Designing a nanobody against a DUF2470 domain-containing protein

A surface crowded with carboxylates is difficult to bind, because each charged group that gives up its water needs a polar partner in return. The target here, a DUF2470 domain-containing protein from a Gammaproteobacteria bacterium, presents an acidic helical face beside strands that mix greasy and charged side chains. A binder has to accommodate both kinds of chemistry within one small area.

Target sequence: MKKLSEDDKDGIIEHMNSDHPDAVLLYLRHYAKLPLSESGVIVDVEENEIKVKATIRNKNSGELKNAMVVIPLIRRVETIKEAEHVMVEMFLAAKKALEV

Starting binder, a 116-residue nanobody: EVQLVESGGGLVQAGGSLGLSCSASGLISSSSVGGWYRQAPGKQREFVARIVLGDITRYADTVKGRFTISRDNAKNTVYLQMNSLKPEDTAVYYCSSVQPGSEQYWGQGTLVTVSS

Predicted structure:
């Protein structure tokens, strides 16, 4: 059974954090239900989930805090190509849901 | 092109500590993913640790609490501090770097031997 190698995960992480920080933010706001998220950095990618260090504004104090957030993928991914497709699909769905 | 060179390997007794360094010949982007991998004789290369944007770290379960990855971007160097070493940690340790454009680079490896 094919799985993401750790090398593949390193590449996905670099690409998403460097080129798509906007998508990471929308994953936090939509899938993790954290509308006060200000930014996020992907720190791990697994076949069924990503782990994100989120910077979130505290609702009561207004101060920023960091939290480790797990975001389930909508489908299992076993290759870089599958991961890209799923992450684009999740981005577009989150964008549609939040733009209203 | 970036060339990576590991150093700091050697022979250490179980329970001991050892620090590895990985120096790069060129500039390393702050958004790069730095990593350490290891390969024991007759086994597949395995993930040890990664350090990502913002110096956030992840570790293999087998090394959590014993190993620490860090980096000094001014020196283009990634480090691996290994504490509480076990004979099972014996391997050739490789550093890696994924630069923008998803270009991945590997060092030549440094041997760590942990004797009982």
């Amino acid at each position: 059974m094919k799985k993401l190698s750790e090398d593949d995960k390193d590449g996905i992480i670099e690409h998403m954090n460097s080129d798509h920080p906007d998508a990471v933010l929308l994953y936090l706001r939509h899938y993790a239900k954290l509308p006060l998220s200000e930014s996020g950095v992907i720190v791990d990618v697994e076949e069924n989930e990503i782990k994100v260090k989120a910077t979130i504004r505290n609702k009561n104090s207004g101060e920023l805090k960091n939290a480790m957030v797990v975001i389930p993928l909508i489908r299992r991914v076993e290759t870089i190509k599958e991961a890209e497709h799923v992450m684009v699909e999740m981005f577009l769905a989150a964008k549609k849901a939040l733009e209203v | 092109e970036v060339q990576l060179v590991e150093s700091g390997g050697g022979l250490v007794q179980a329970g001991g500590s050892l620090g590895l360094s990985c120096s790069a010949s060129g500039l390393i982007s702050s958004s790069s993913v730095g990593g350490w991998y290891r390969q024991a004789p007759g086994k597949q290369r395995e993930f040890v640790a990664r350090i990502v944007l913002g110096d956030i770290t992840r570790y293999a379960d087998t090394v959590k609490g014993r190993f620490t990855i860090s980096r000094d971007n001014a020196k283009n160097t990634v480090y691996l501090q290994m504490n509480s070493l076990k004979p099972e940690d014996t391997a050739v340790y490789y550093c890696s770097s994924v630069q923008p454009g998803s270009e991945q680079y590997w060092g030549q490896g440094t041997l760590v031997t942990v004797s009982s």

Residues are numbered sequentially along each chain, not by an antibody scheme. All structures here are predicted, and every binding outcome is computed from them rather than measured.

At the start, binder Arg45 pairs with target Asp7, binder Arg50 with target Glu6, Asp10 and Asp44, and binder Arg58 with target Asp44. Binder Val33 and Val52 cover target Ile13, while binder Ile56 lies against target Val41 and Val43. Each trial alters the best binder so far, called the reference, and is compared with it.

1. Introducing Pro100 to Gly into the binder's CDR3 loop raises its predicted affinity for the target. Either residue only grazes target Glu14, but nearby binder Ser102 gains hydrogen bonds to the backbone of target Gly11 and, through its own backbone, to Glu14. Proline restricts the conformations of a chain, so glycine probably frees the loop to settle against the helix. This variant becomes the reference.

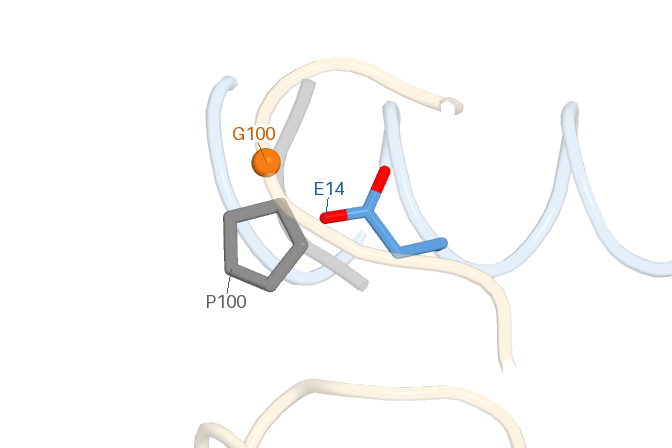
Pro100 to Gly beside target Glu14, with the old side chain in gray, the new one in orange and target residues in blue. In every panel, a dashed line is a polar contact in that particular model; the text follows the consensus of the predictions, so the two can differ.

2. With Ser32 to Ile in CDR1, the binder is predicted to hold the target far less firmly. The serine makes only glancing contact with target Glu14, and the variant cannot be placed reliably on the target. So slight a contact does not explain the loss, although a bulky, branched side chain may disturb the loop. Ser32 stays.

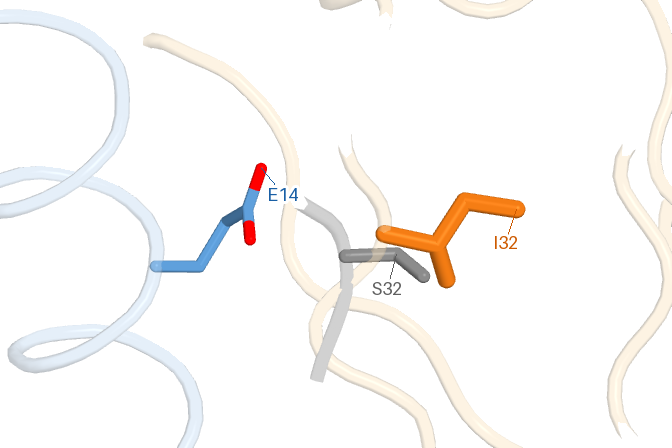
Ser32 to Ile beside target Glu14.

3. As a result of Arg50 to Met in CDR2 and Gly101 to Lys in CDR3, much predicted affinity is lost. No dependable model of the complex emerges. In the reference, Gly101 merely brushes target Glu14, whereas Arg50 forms salt bridges with target Glu6, Asp10 and Asp44 and rests against Ile13. Methionine could supply the nonpolar contact but not the charge, making it the likelier cause, though the substitutions are not separated. Neither is kept.

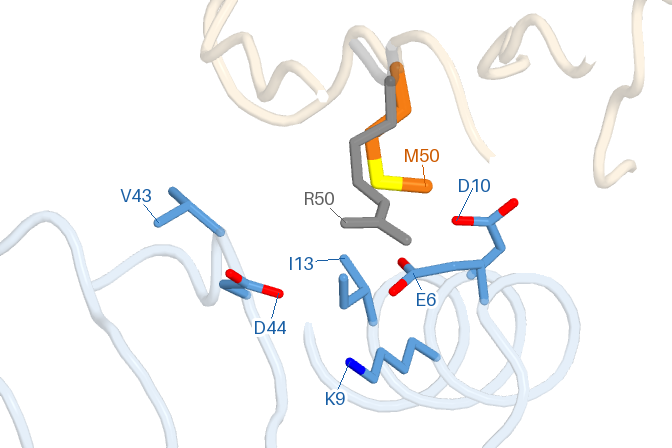
Arg50 to Met, overlaid on the reference pose, with target Glu6, Asp10, Ile13 and Asp44.

4. The predicted binding outcome for Ser32 to Gly, relative to the reference, is a loss. Position 32 still skims target Glu14, but binder Ser31 leaves target Ser18, and binder Ser102 loses its hydrogen bonds to target Gly11 and Glu14. Since isoleucine also fares poorly, this position may need a small side chain that steadies CDR1 without crowding it. The reference is unchanged.

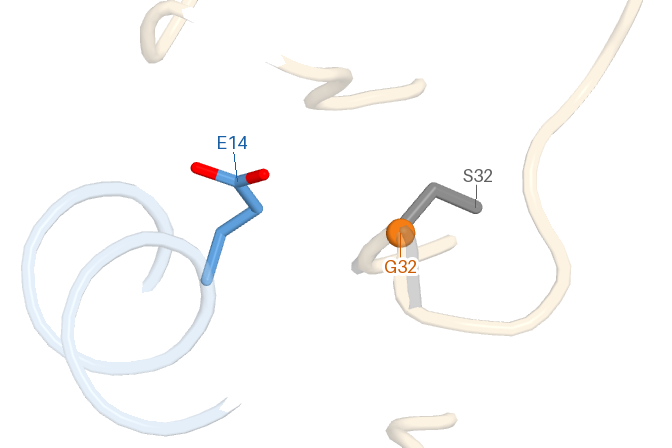
Ser32 to Gly beside target Glu14.

5. Introducing Val33 to Ala, Arg58 to Lys and Ser102 to Met, one in each CDR, sharply lowers predicted affinity. The variant has no trustworthy placement. Alanine shortens a side chain that covers target Asp10, Ile13 and Glu14, and methionine removes a hydroxyl next to target Gly11. Lysine retains the charge that pairs with target Asp44. The loss cannot be assigned to any one substitution, and all are discarded.

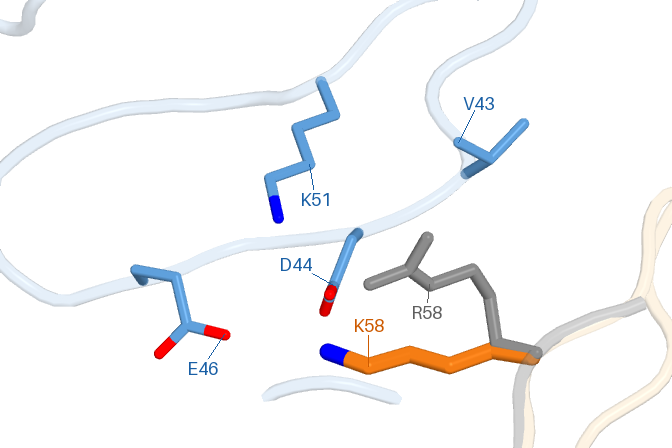
Arg58 to Lys, overlaid on the reference pose, with target Val43, Asp44, Glu46 and Lys51.

6. With Ser30 to Asp in CDR1, and Gly101 to Ser and Ser102 to Gly in CDR3, the modelled binder holds the target less firmly. Position 30 makes no lasting contact before or after, and position 101 remains at the fringe of target Glu14. Position 102 loses its hydrogen bonds to target Gly11 and Glu14. A shifted loop or added negative charge near an acidic surface could each contribute. The set is dropped.

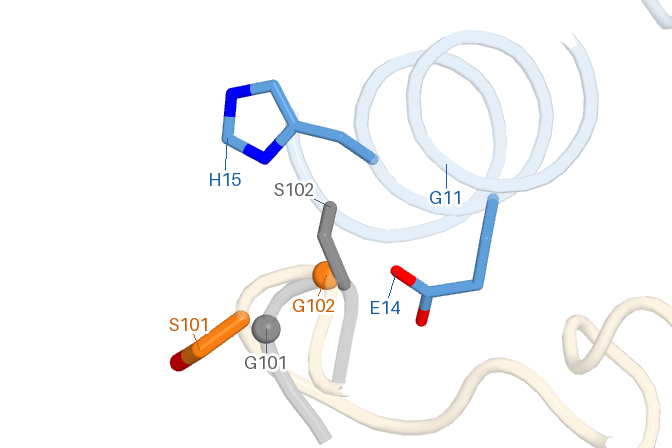
Gly101 to Ser and Ser102 to Gly near target Gly11, Glu14 and His15.

7. As a result of Arg50 to Asn and Leu53 to Ser, both in CDR2, predicted affinity falls steeply. The binder finds no reliable orientation. Asparagine is short and neutral, so it cannot reproduce the arginine's salt bridges, while serine removes the nonpolar side chain now lying against target Val41. The parallel with trial 3 suggests that the acidic cluster needs Arg50, although again it is not changed alone. Both original residues stay.

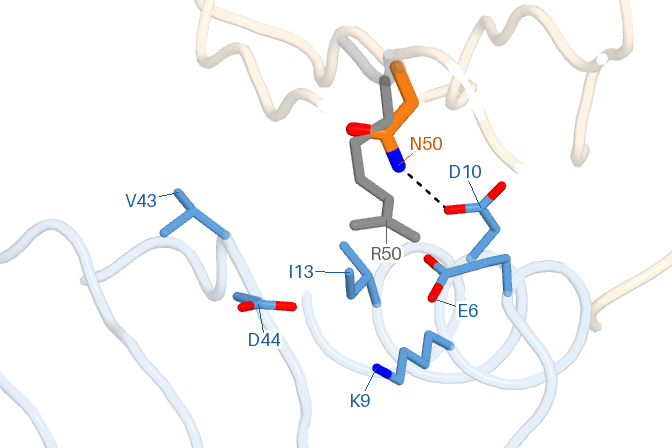
Arg50 to Asn among target Glu6, Asp10, Ile13 and Asp44.

8. For Arg58 to Gln, Gly101 to Ser and Ser102 to Asn together, the computed outcome is a large loss. The arrangement of the complex becomes uncertain. Glutamine can donate hydrogen bonds but cannot replace the salt bridge to target Asp44, and the other substitutions alter the stretch of CDR3 facing target Gly11 and Glu14. Either region could be responsible, and nothing is carried forward.

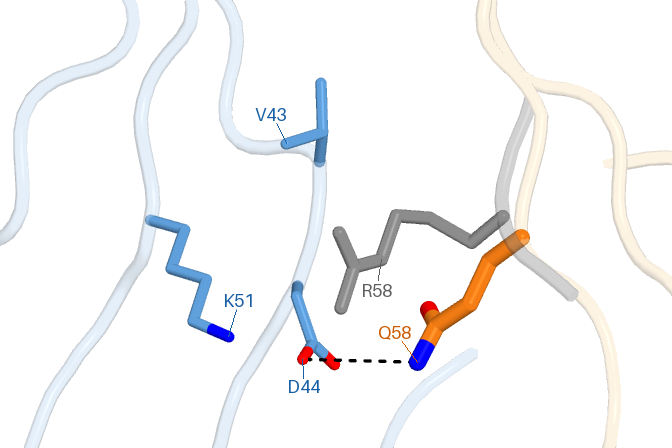
Arg58 to Gln near target Val43, Asp44 and Lys51.

9. Introducing Arg58 to Ile alone greatly lowers the binder's predicted affinity. No credible complex is obtained. The arginine touches target Val43 and pairs with Asp44, despite the like charge of target Lys51 nearby. Isoleucine might suit the valine, but it offers the carboxylate no partner. This isolated substitution suggests that position 58 needs length, positive charge or both, and the arginine is retained.

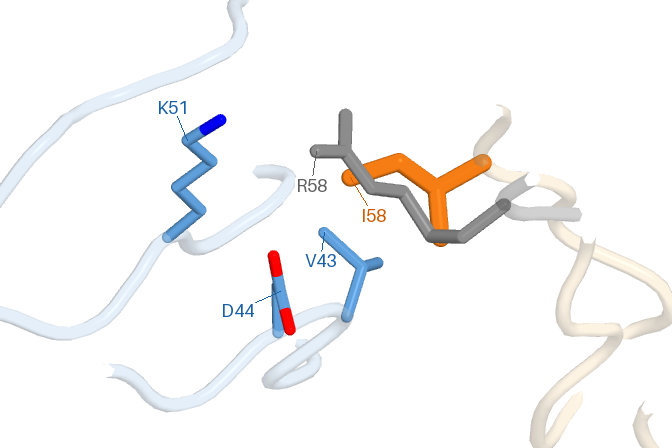
Arg58 to Ile near target Val43, Asp44 and Lys51.

10. With Val52 to Ile and Arg58 to Lys in CDR2, the binder is expected to hold the target more firmly. Ile52 meets target Ile13 and Val43 as the valine does, perhaps filling the space more fully. Lys58 keeps the salt bridge to target Asp44 and adds one to Glu46, while leaving Val43 and trading the nearby like charge of Lys51 for that of Lys9. Elsewhere, binder Ser31 gains a hydrogen bond to target Ser18, binder Arg50 loses its bridge to target Asp44, and binder Gln104 draws back from target Asp7. The pair shares the credit and enters the reference. Lysine at 58 is therefore unlikely to explain trial 5 by itself.

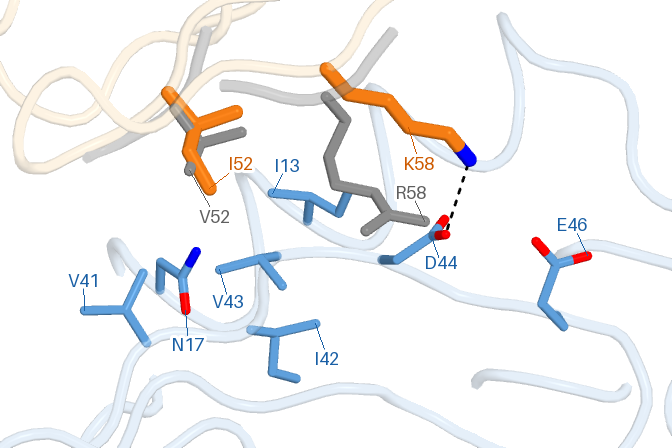
Val52 to Ile and Arg58 to Lys with target Ile13, Val43, Asp44 and Glu46.

11. As a result of Ser32 to Ala, Leu53 to Ile and Ser102 to Gly, predicted affinity is gained. Ala32 remains marginal to target Glu14, consistent with a preference for a small side chain there. Ile53 preserves the contact with target Val41 and also reaches Asn17. Gly102 gives up target Gly11 but keeps the backbone hydrogen bond to Glu14, and binder Tyr37 gains contact with target Asp7. Gly102 also appears in the losing set of trial 6, so its own effect is unresolved. All three substitutions join the reference.

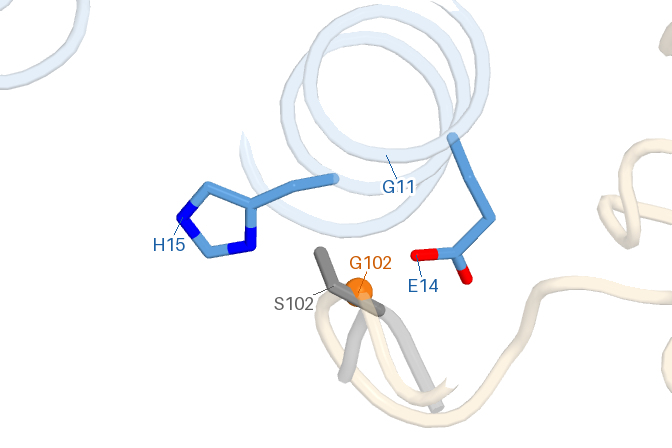
Ser102 to Gly near target Gly11, Glu14 and His15.

12. The modelled outcome for Ser31 to Phe in CDR1 with Gln104 to Arg in CDR3 is a severe loss against the reference. The binder's position can no longer be established. Phenylalanine removes the hydroxyl that bonds to target Ser18 and puts a large ring in its place. Gln104 only lightly touches target Asp7 and Asp10, where arginine would seem chemically suitable, but this pairing cannot reveal its separate effect. Neither is adopted.

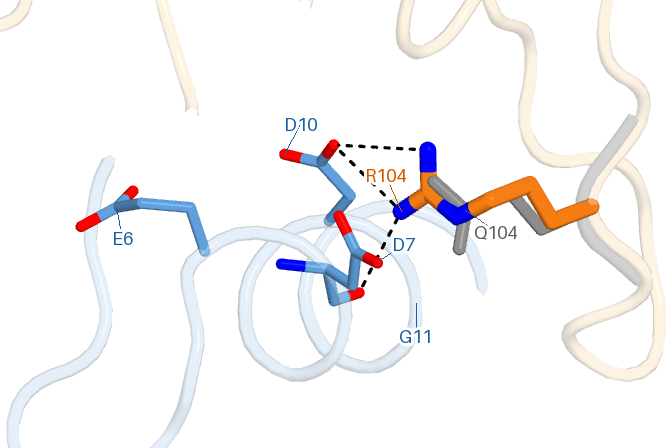
Gln104 to Arg near target Glu6, Asp7, Asp10 and Gly11.

13. Introducing Ser31 to Trp lowers predicted affinity by a wide margin. The serine fits against target Ser18 and hydrogen-bonds to it, whereas tryptophan makes no persistent target contact. Binder Tyr37 also loses its contacts with target Asp7, and binder Ile53 leaves target Asn17. These distant changes suggest that the large ring shifts how the whole binder sits. Ser31 stays.

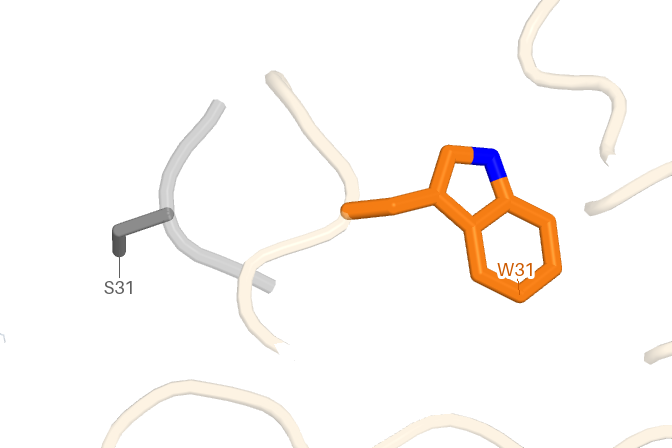
Ser31 to Trp, with the reference binder overlaid on the new pose and no target residue near enough to draw.

14. With Ser31 to Phe alone, the binder's predicted hold on the target is much weaker. The ring does lie against target Asn17 and Ser18, and binder Arg50 regains its salt bridge to target Asp44. However, the hydrogen bond to Ser18 disappears, as do the bond from binder Tyr37 to the target's Asp7 backbone and the contact of binder Ile53 with target Asn17. The new contacts apparently fail to repay those losses, and the reference stands.

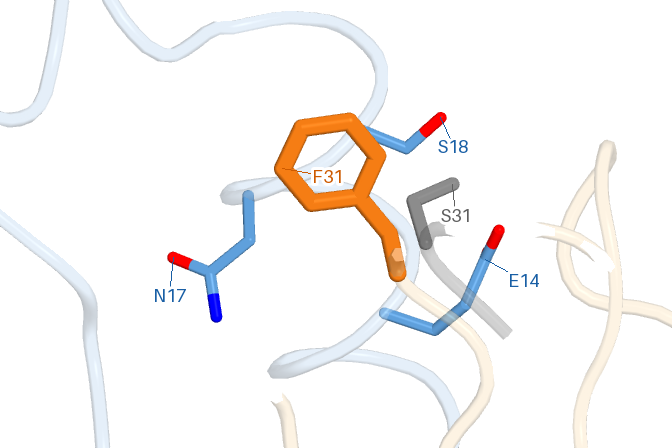
Ser31 to Phe near target Glu14, Asn17 and Ser18.

15. As a result of Ser31 to Phe, Gly54 to Phe in CDR2 and Gln104 to Arg, a great deal of predicted affinity is lost. Some local changes look favorable. Phe54 reaches target Val41 where glycine has no steady contact, Arg104 bridges to target Asp10 and bonds to the Asp7 backbone, and binder Lys58 pairs with target Glu6. Yet Phe31 has no stable partner, binder Tyr37 loses its hydrogen bonds to the backbone of target Glu6 and Asp7, and binder Ile53 leaves target Asn17. The additions do not rescue Phe31, and the set is rejected.

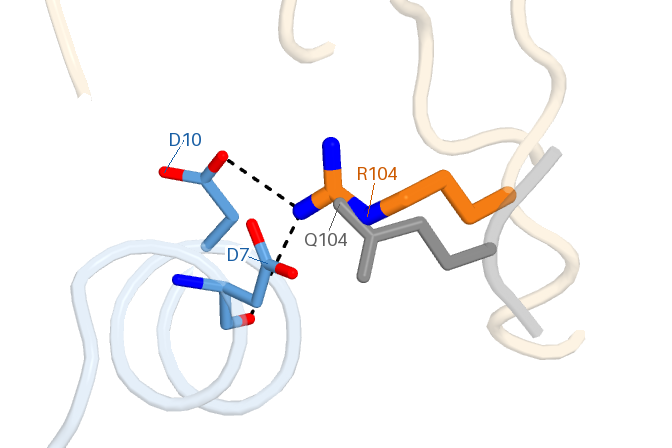
Gln104 to Arg beside target Asp7 and Asp10.

16. For Ser31 to Phe, Gly54 to Phe and Glu103 to Thr, the predicted outcome against the reference is a heavy loss. The variant has no well-supported binding position. Neither Gly54 nor CDR3 residue Glu103 steadily touches the target in the reference. Removing a negative charge might help near an acidic surface, but Phe31 is harmful even alone and could mask any benefit. None is retained.

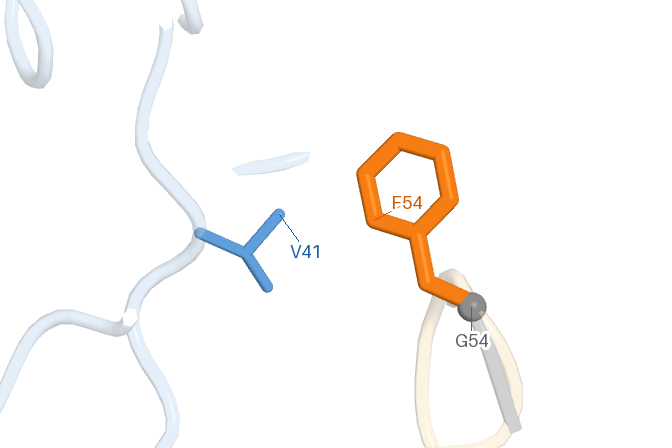
Gly54 to Phe, overlaid on the reference pose, beside target Val41.

17. Introducing just Ser31 to Phe and Gly54 to Phe strongly lowers predicted affinity. The complex again cannot be modelled with confidence, so the loss in trial 16 does not require the threonine. The missing serine at target Ser18 is a sufficient likely cause, and Phe54 is never tested without Phe31. The reference is kept.

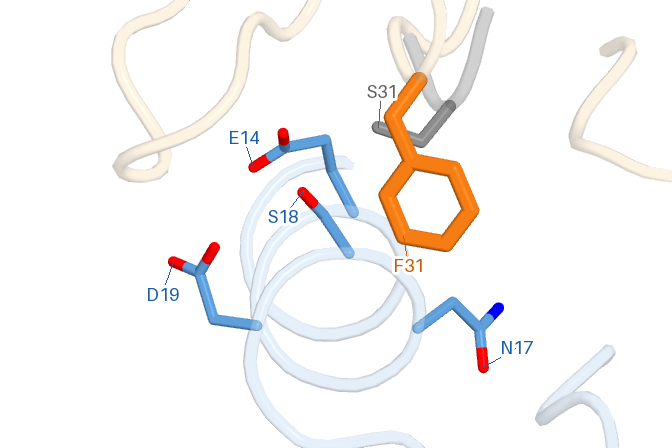
Ser31 to Phe, overlaid on the reference pose, with target Glu14, Asn17, Ser18 and Asp19.

The best design overall comes from trial 11 and carries Ala32, Ile52, Ile53, Lys58, Gly100 and Gly102. It is predicted to bind far better than the starting nanobody, although confidence in its modelled interface is only moderate.

Final sequence: EVQLVESGGGLVQAGGSLGLSCSASGLISSSAVGGWYRQAPGKQREFVARIIIGDITKYADTVKGRFTISRDNAKNTVYLQMNSLKPEDTAVYYCSSVQGGGEQYWGQGTLVTVSS

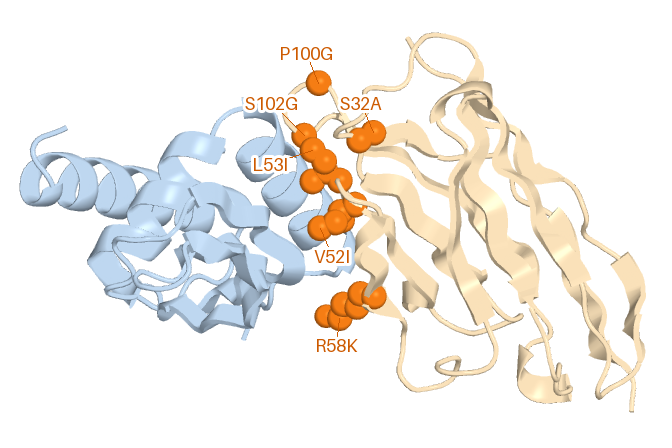
The final complex, with the target in pale blue, the binder in pale orange and side chains that differ from the start as orange spheres.

Against this target, the predictions favor long, positively charged side chains facing the carboxylates: binder Arg50 at target Glu6 and Asp10, and binder Lys58 at target Asp44. Binder framework residues, untested here, complete the acidic face, with Arg45 and Trp106 at target Asp7, Phe47 at Glu6, and Tyr37 bonding to Asp10 and the helix backbone. The nonpolar patch of target Ile13, Val41 and Val43 suits the branched aliphatic side chains of binder Val33, Ile52, Ile53 and Ile56.

Elsewhere, the predictions favor small residues: binder Ser31 to bond with target Ser18, alanine or serine at 32, and a glycine-rich CDR3 whose backbone at 100 to 102 bonds to target Glu14, with binder Val98 alongside. They disfavor aromatic rings at 31, isoleucine or glycine at 32, proline at 100 and isoleucine at 58. They also discourage removing the charge at 50, although that evidence comes only from combined substitutions.